# A nanobody against the tryptophan-bearing face of a GIY-YIG nuclease

A tryptophan on one of the target's helices offers a binder a broad aromatic ring to lie against and a ring NH that can donate a hydrogen bond. The target is a GIY-YIG nuclease from Pseudomonadota, possibly a single domain of it, and the binder is a nanobody. All structures and binding effects described here are computed, and none is measured.

Target sequence: MKRQPTVYILASKGNGTLYTGVTSDLVKRVWQHREELAEGFTKKYSVKTLVWFEQHSTMETAITSEKLIKNWKRAWKIRLIKESNPEWRDLYQEIL

Starting nanobody: EVQLVESGGGLVQAGGSLRLSCVASGITKPVLIWAWYRQPPGNERDWVATILGDDTDAADSVKGRFTVSRDNAKNTLYLQMNSLEPEDTATYYCWDNTRQIWGQGTLVTVSS

Folding the sequences together gives this model.
């Protein structure tokens, strides 16, 4: 997968706890979450499965999108995930 | 080429109403995540309201006064602004989140 600014959503399990983030390197960032190398929310609640992502051409548009999605109510985040990933598959192998 | 074009801005007295439109052209599928932002003079661009499919949400500062809606047959997003206040003065922008494109903006000036 080409390095690009990317908005992503992690889940603890299907229909589980959600975390929204933005990164310039999705593969590295998701690897860090899967290995639980960062302290905080995602490690505490085992929120490490990549269930949705969206690539952007600039960091500015990625940050805009991440701020928009992060503040959504849970039902909207779930609708977004199910639109492209209704089975809540782990997408990590697909980005390698 | 996909484009967003806003219209409906202008000068209005405090307490008045305006309806903004944003027309999407060059699309083959409806816009999924469609939003209004505004940039007050000398300030950063602020989120105003979003529509996801047929569900809507709005910033606390405009809840009850502004309503976002859409007409998929016309590929148009609307912002109905009621009870306008001078602090609503801004350039209003349309944003297609999925395609990552902005419109050119339409100026709204609310005079006291």
């Amino acid at each position: 997968m080409k390095r690009q600014p990317t908005v992503y959503i992690l889940a603890s399990k299907g229909n589980g706890t959600l975390y929204t983030g933005v990164t310039s390197d999705l593969v590295k960032r998701v690897w860090q979450h899967r290995e639980e190398l960062a302290e905080g929310f995602t490690k505490k609640y085992s929120v490490k499965t990549l269930v949705w992502f969206e690539q952007h051409s600039t960091m500015e548009t990625a940050i805009t999108s991440e701020k928009l999605i992060k503040n959504w109510k849970r039902a909207w985040k779930i609708r977004l995930i199910k639109e492209s990933n209704p089975e809540w598959r782990d997408l990590y192998q697909e980005i390698l | 080429e996909v484009q967003l074009v806003e219209s409906g801005g202008g000068l209005v007295q405090a307490g008045g109403s305006l309806r903004l439109s944003c027309v999407a052209s060059g699309i083959t599928k409806p816009v999924l995540i469609w939003a209004w932002y505004r940039q007050p003079p000398g300030n950063e661009r602020d989120w105003v309201a979003t529509i996801l499919g047929d569900d809507t949400d709005a910033a606390d500062s405009v809840k009850g006064r502004f309503t976002v809606s859409r007409d998929n047959a016309k590929n148009t997003l609307y912002l109905q602004m009621n009870s306008l206040e001078p602090e609503d003065t801004a350039t209003y922008y349309c944003w297609d989140n999925t395609r990552q494109i902005w419109g050119q903006g339409t100026l709204v000036t609310v005079s006291s």

Numbering runs sequentially along each chain and follows no antibody scheme. The tryptophan is target W76, with W72, K73 and R79 nearby. The nanobody's CDR2 loop covers this patch, while CDR3 reaches target H56 and the helix bearing T61, T64, S65 and L68. Each design edits the running best, initially the starting nanobody, and is compared with it.

## The two tryptophans and the rim at E54

The first design combines L to I at position 52 with D to L at position 55, both in CDR2, and is a poorer predicted binder. Binder L52 lies against target W72, W76 and R79, while binder D55 touches W76 and forms a salt bridge with R79. Leucine cannot supply that charge, but the variant has no reliable pose and the two edits cannot be separated.

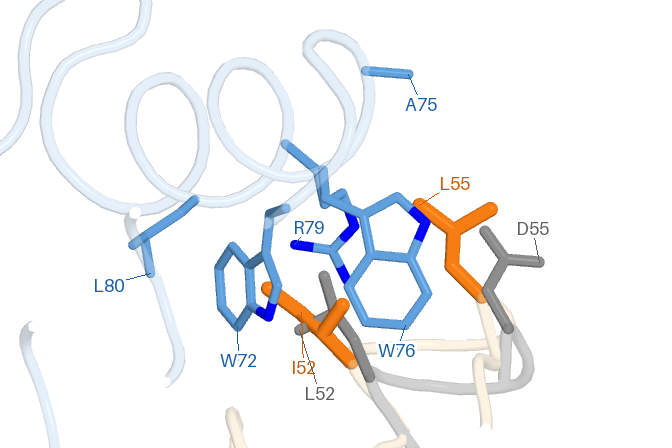
L to I at position 52 and D to L at position 55 near target W72, W76 and R79, with old side chains gray, new ones orange and target residues blue. The close-ups each come from a single predicted structure, whose polar contacts are dashed; the discussion ignores those that don't recur across predictions.

With T to Y at position 98, in CDR3, predicted binding is reduced. The threonine only grazes target E54. A large ring may not fit there, though no dependable placement emerges to show it.

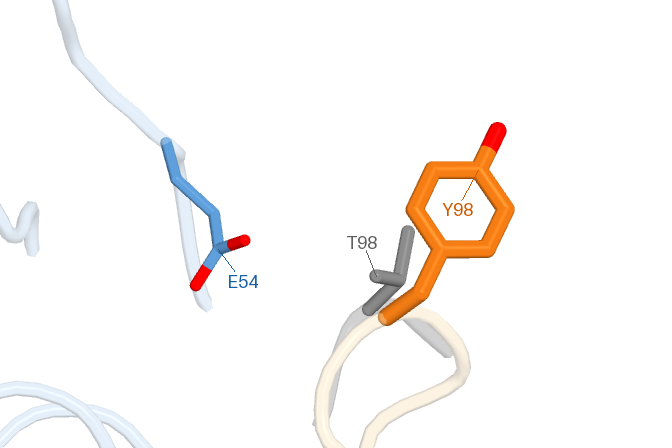
T to Y at position 98, with target E54.

Pairing I to M at position 33, in CDR1, with D to G at position 55 is disfavored by the calculation. Binder I33 rests on target W72, and glycine removes the carboxylate that pairs with R79. The complex is too uncertain to tell which matters.

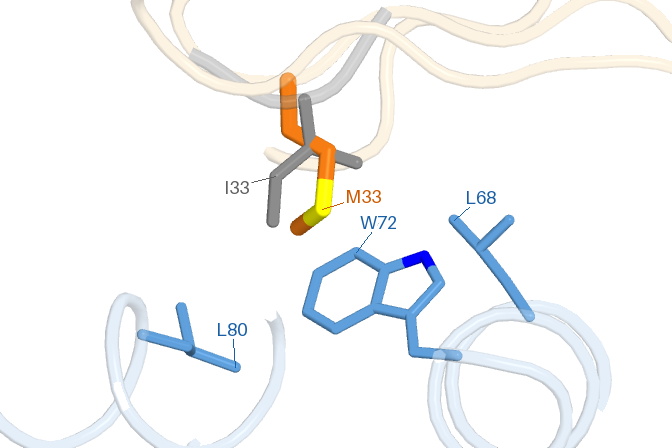
I to M at position 33, with target L68, W72 and L80.

G to Y at position 53 together with T to A at position 56 gives a better predicted binder. Where glycine hardly reaches target R79, tyrosine lies against it and hydrogen-bonds to target E83. Binder residue 56 only brushes W76 in either form, so the tyrosine is the likelier contributor, although it is not tested alone. Both edits enter the running best.

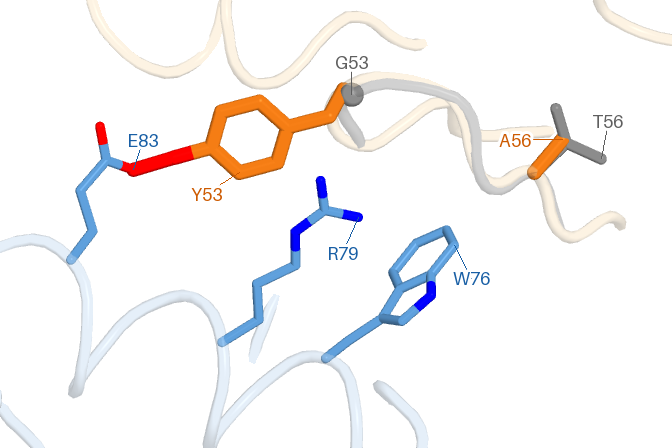
G to Y at position 53 and T to A at position 56, with target W76, R79 and E83.

T to E at position 50, in CDR2, sharply reduces predicted binding. The threonine sits against target W76, and the variant finds no convincing pose. Burying a longer, charged side chain beside that ring is probably costly.

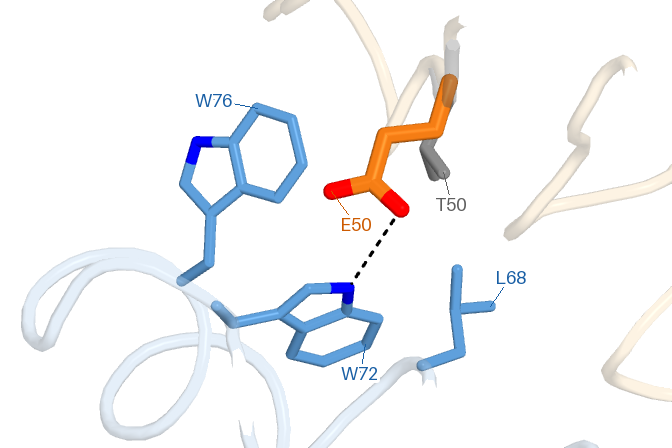
T to E at position 50, with target L68, W72 and W76.

L to Y at position 52 is favored by the calculation and is carried forward. Tyrosine keeps the leucine's contacts with target W72 and W76, reaches R79 and hydrogen-bonds to the backbone of L80. The site appears to suit an aromatic ring with a polar tip.

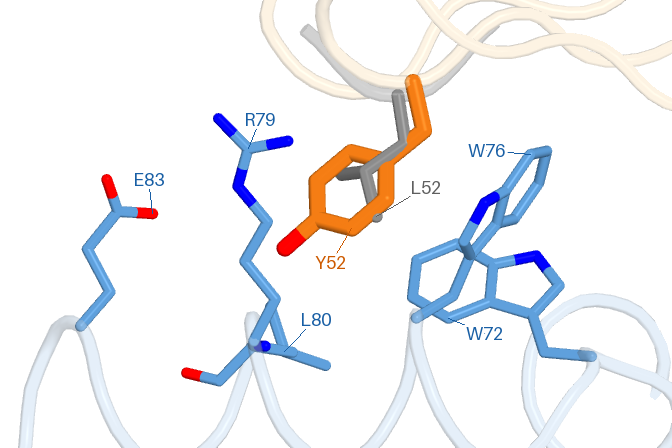
L to Y at position 52, with target W72, W76, R79 and L80.

## The helix around S65 and the loop at H56

Y to N at position 52 with W to Y at position 95 makes a much poorer predicted binder. Both edits shrink an aromatic side chain, one lying on the target's tryptophans and the other, in CDR3, on target T61 and T64. Lost packing is a plausible cause, but the variant cannot be placed with confidence.

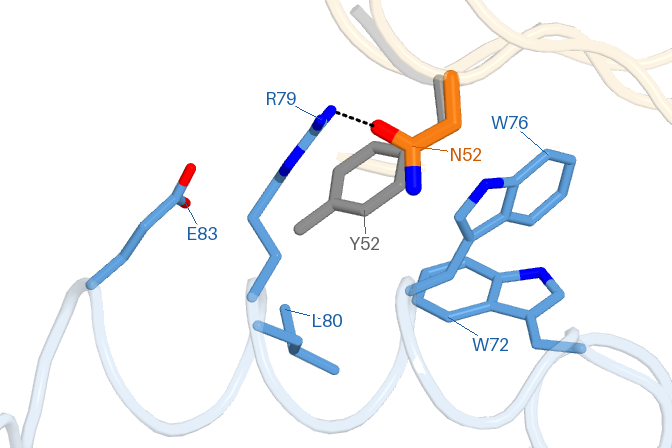
Y to N at position 52, with target W72, W76, R79 and L80.

Predicted binding is improved by N to F at position 97, in CDR3. The asparagine hydrogen-bonds to target S65 and touches L68. Phenylalanine gives up that bond and settles among target W52, S65, I69, W72 and L80, which suggests that filling this largely nonpolar pocket is worth more. Meanwhile, binder Y52 gains a hydrogen bond to the W76 backbone, and binder Y53 loses its bond to E83. The edit is kept.

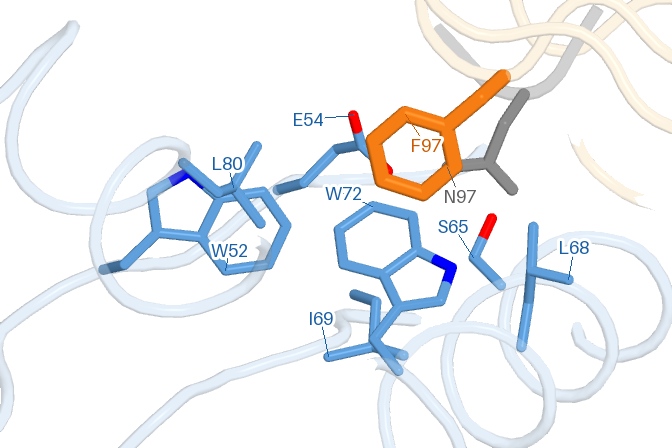
N to F at position 97, with target W52, S65, I69, W72 and L80.

A to T at position 56 and Q to H at position 100 together improve predicted binding, and both join the running best. The restored threonine makes a backbone hydrogen bond to target K73, which binder D57 now also touches. In CDR3, histidine retains the glutamine's hydrogen bond and packing with target H56 and trades a bond to the target Q55 backbone for one to E54. It also rests against target E54 and T61. Either edit could account for the gain.

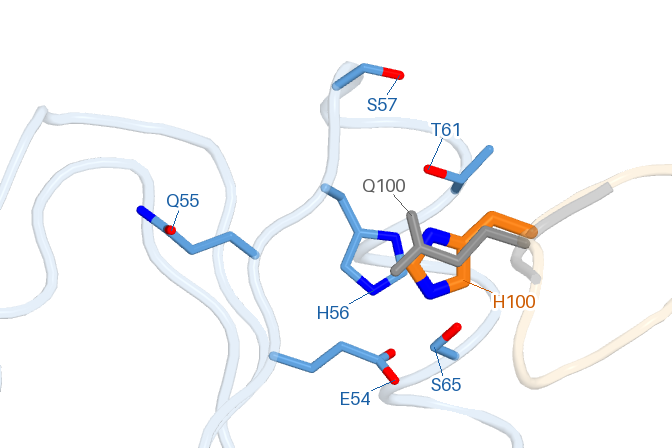
Q to H at position 100, with target E54, Q55, H56 and T61.

H to L at position 100 yields a poorer predicted binder. Leucine still touches target H56, but the hydrogen bonds to E54 and H56 disappear, along with the packing on E54 and T61. This polar corner seems to need a hydrogen-bonding partner.

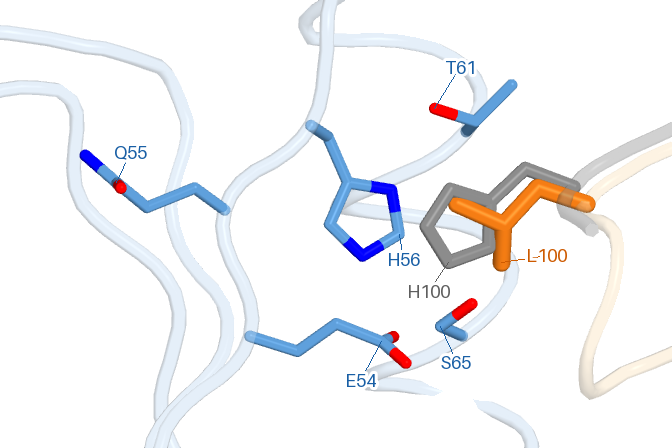
H to L at position 100, with target E54, H56 and T61.

## The K73 edge and the flanks of CDR1

Predicted binding is essentially unchanged by L to K at position 32, in CDR1, with D to Q at position 57, in CDR2. Lysine forms a salt bridge with target E83, where leucine has no stable contact. The aspartate touches target K73 and W76, whereas glutamine bonds to the backbone of N71 and K73 and touches W72 and W76. Binder Y53 regains its bond to E83, and Y52 loses its bond to W76. The new contacts bring no net gain, and neither edit is kept.

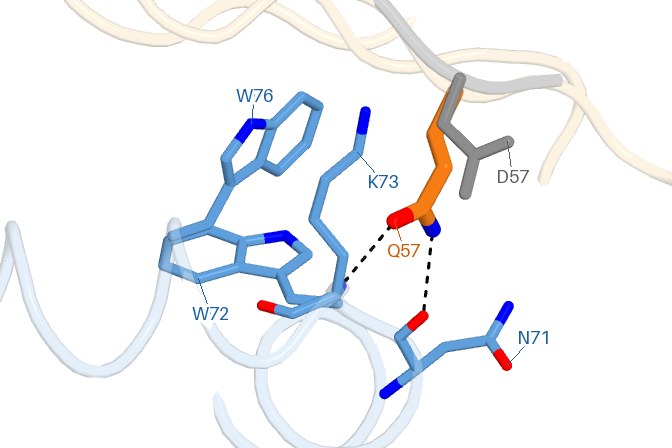
D to Q at position 57, with target N71, W72, K73 and W76.

Y to N at position 52 with D to I at position 55 is strongly disfavored by the calculation. Of the tyrosine's contacts, asparagine keeps only the packing on target W76. Binder D55 by now forms a salt bridge with target K73 and a hydrogen bond to W76, and isoleucine loses both. Binder T56 and D57 also release K73. Although binder F97 picks up target L68, the loosened CDR2 probably outweighs it.

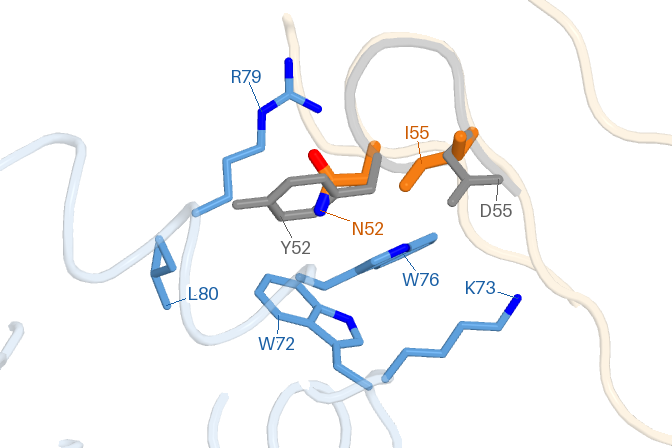
Y to N at position 52 and D to I at position 55, with target W72, K73, W76, R79 and L80.

V to I at position 31, in CDR1, with D to Q at position 57 leaves predicted binding about level. Neither residue at position 31 engages the target steadily. Glutamine again bonds to the backbone of target N71 and K73, while binder T56 loses its bond to K73, perhaps an even exchange.

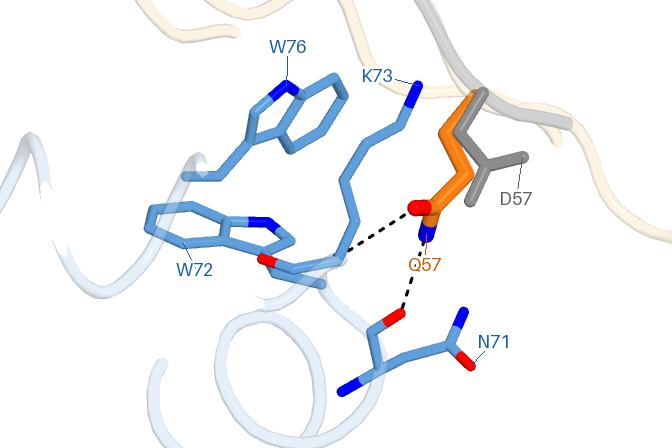
D to Q at position 57, with target N71, W72, K73 and W76.

Alone, V to I at position 31 makes no real difference to the prediction. The added carbon finds no lasting partner on the target.

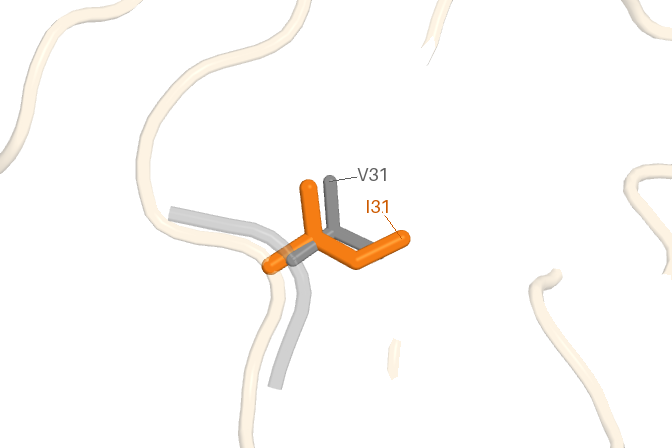
V to I at position 31, with no target residue close enough to draw.

L to K at position 32 plus T to K at position 98 is neither favored nor disfavored by the calculation. Binder K32 makes no persistent contact here, and K98 only skims target E54, which the threonine no longer steadily touches. Binder Y53 bonds to E83 again, without evident benefit.

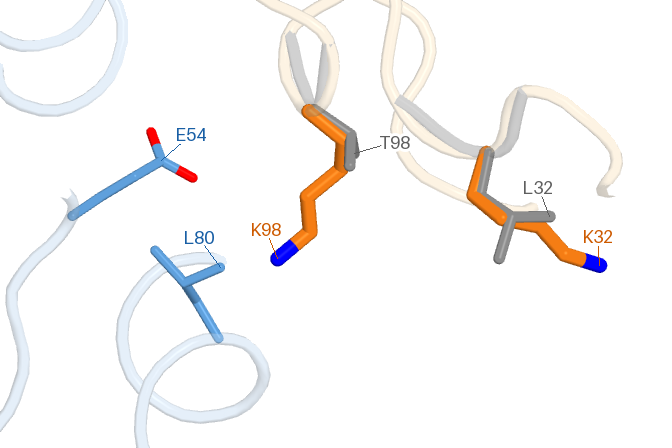
T to K at position 98 and L to K at position 32, with target E54 and L80.

With only L to K at position 32, predicted binding holds steady. The bond from binder Y53 to target E83 returns, but the lysine, like the leucine, has no stable partner. Its earlier salt bridge thus looks incidental.

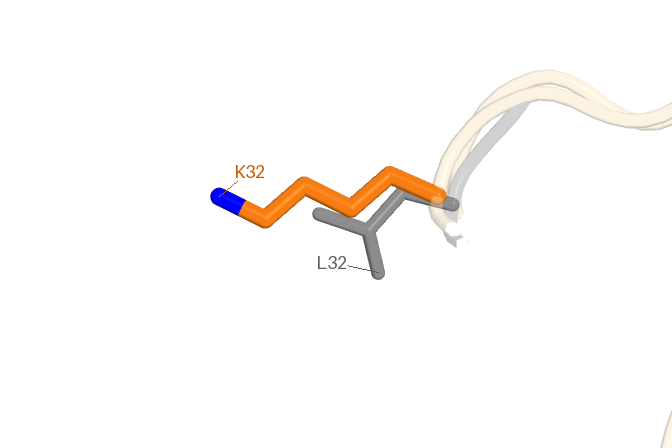
L to K at position 32, with no target residue close enough to draw.

D to Q at position 57 by itself gives an equivalent predicted binder. Glutamine stays on target W76 and bonds to the backbone of N71 and K73, while binder T56 loses its bond to K73. Binder Y37 reaches target L68, and Y53 bonds to E83. These rearrangements apparently balance out.

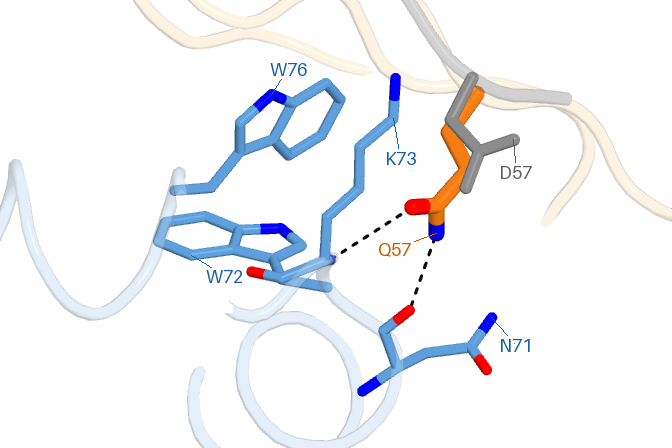
D to Q at position 57, with target N71, W72, K73 and W76.

Y to F at position 53 with D to E at position 57 reduces predicted binding. Phenylalanine still lies on target R79, and glutamate on K73 and W76. Binder T56 loses its bond to K73, but that also happens in designs with no penalty, so the contacts leave this result unexplained.

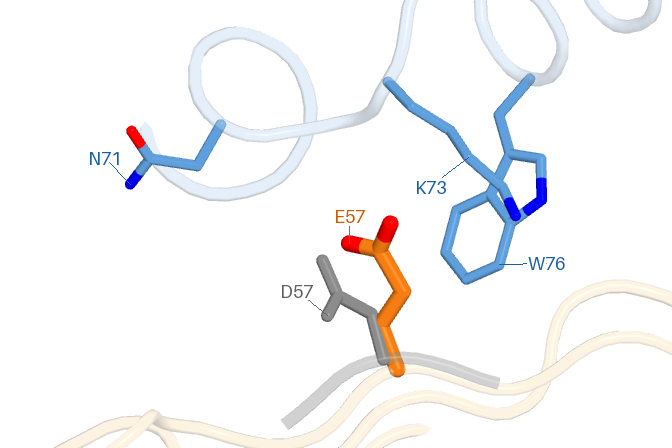
D to E at position 57, with target N71, K73 and W76.

After I to V at position 33, predicted binding is about the same. The smaller side chain still rests on target W72 and seems sufficient there, and binder Y53 regains its bond to E83. The edit is not kept.

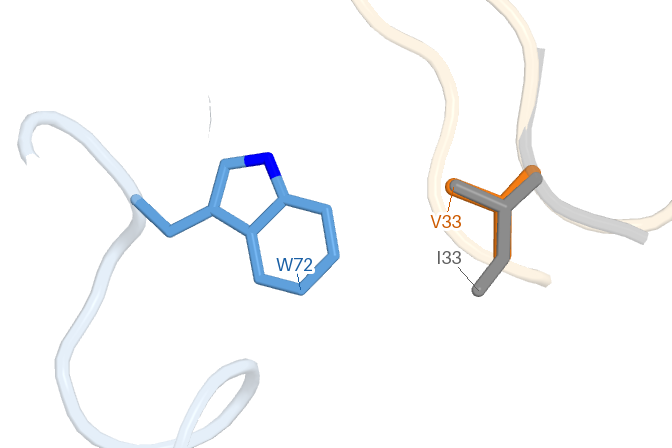
I to V at position 33, with target W72.

## The whole interface

The best design overall carries L to Y at position 52, G to Y at position 53, N to F at position 97 and Q to H at position 100. It is a far better predicted binder than the start, with a confidently modelled interface.

Final nanobody: EVQLVESGGGLVQAGGSLRLSCVASGITKPVLIWAWYRQPPGNERDWVATIYYDDTDAADSVKGRFTVSRDNAKNTLYLQMNSLEPEDTATYYCWDFTRHIWGQGTLVTVSS

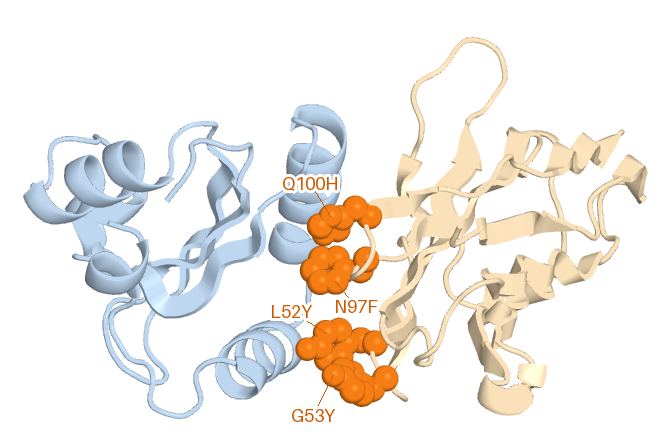
The final complex, with the target pale blue, the binder pale orange and side chains that differ from the start as orange spheres.

The predictions favor aromatic packing around the target's tryptophans, bordered by polar contacts. The clearest preferences are binder Y52, spanning target W72, W76 and R79, and binder F97, in the pocket by I69 and L80. Position 100 favors a hydrogen-bonding side chain such as histidine toward target E54 and H56. Tyrosine at 53 against R79, aspartate at 55 beside K73 and tryptophan at 95 on T61 and T64 also belong to the favored design, though their evidence comes from paired edits. Framework W47 and W102 complete the surface on target L68 and T64.

The calculation disfavors glutamate at binder position 50, tyrosine at 98 and leucine at 100, as well as every pairing that removes Y52 or D55. It tolerates isoleucine at 31, lysine at 32, valine at 33 and glutamine at 57, with no predicted gain from any of them.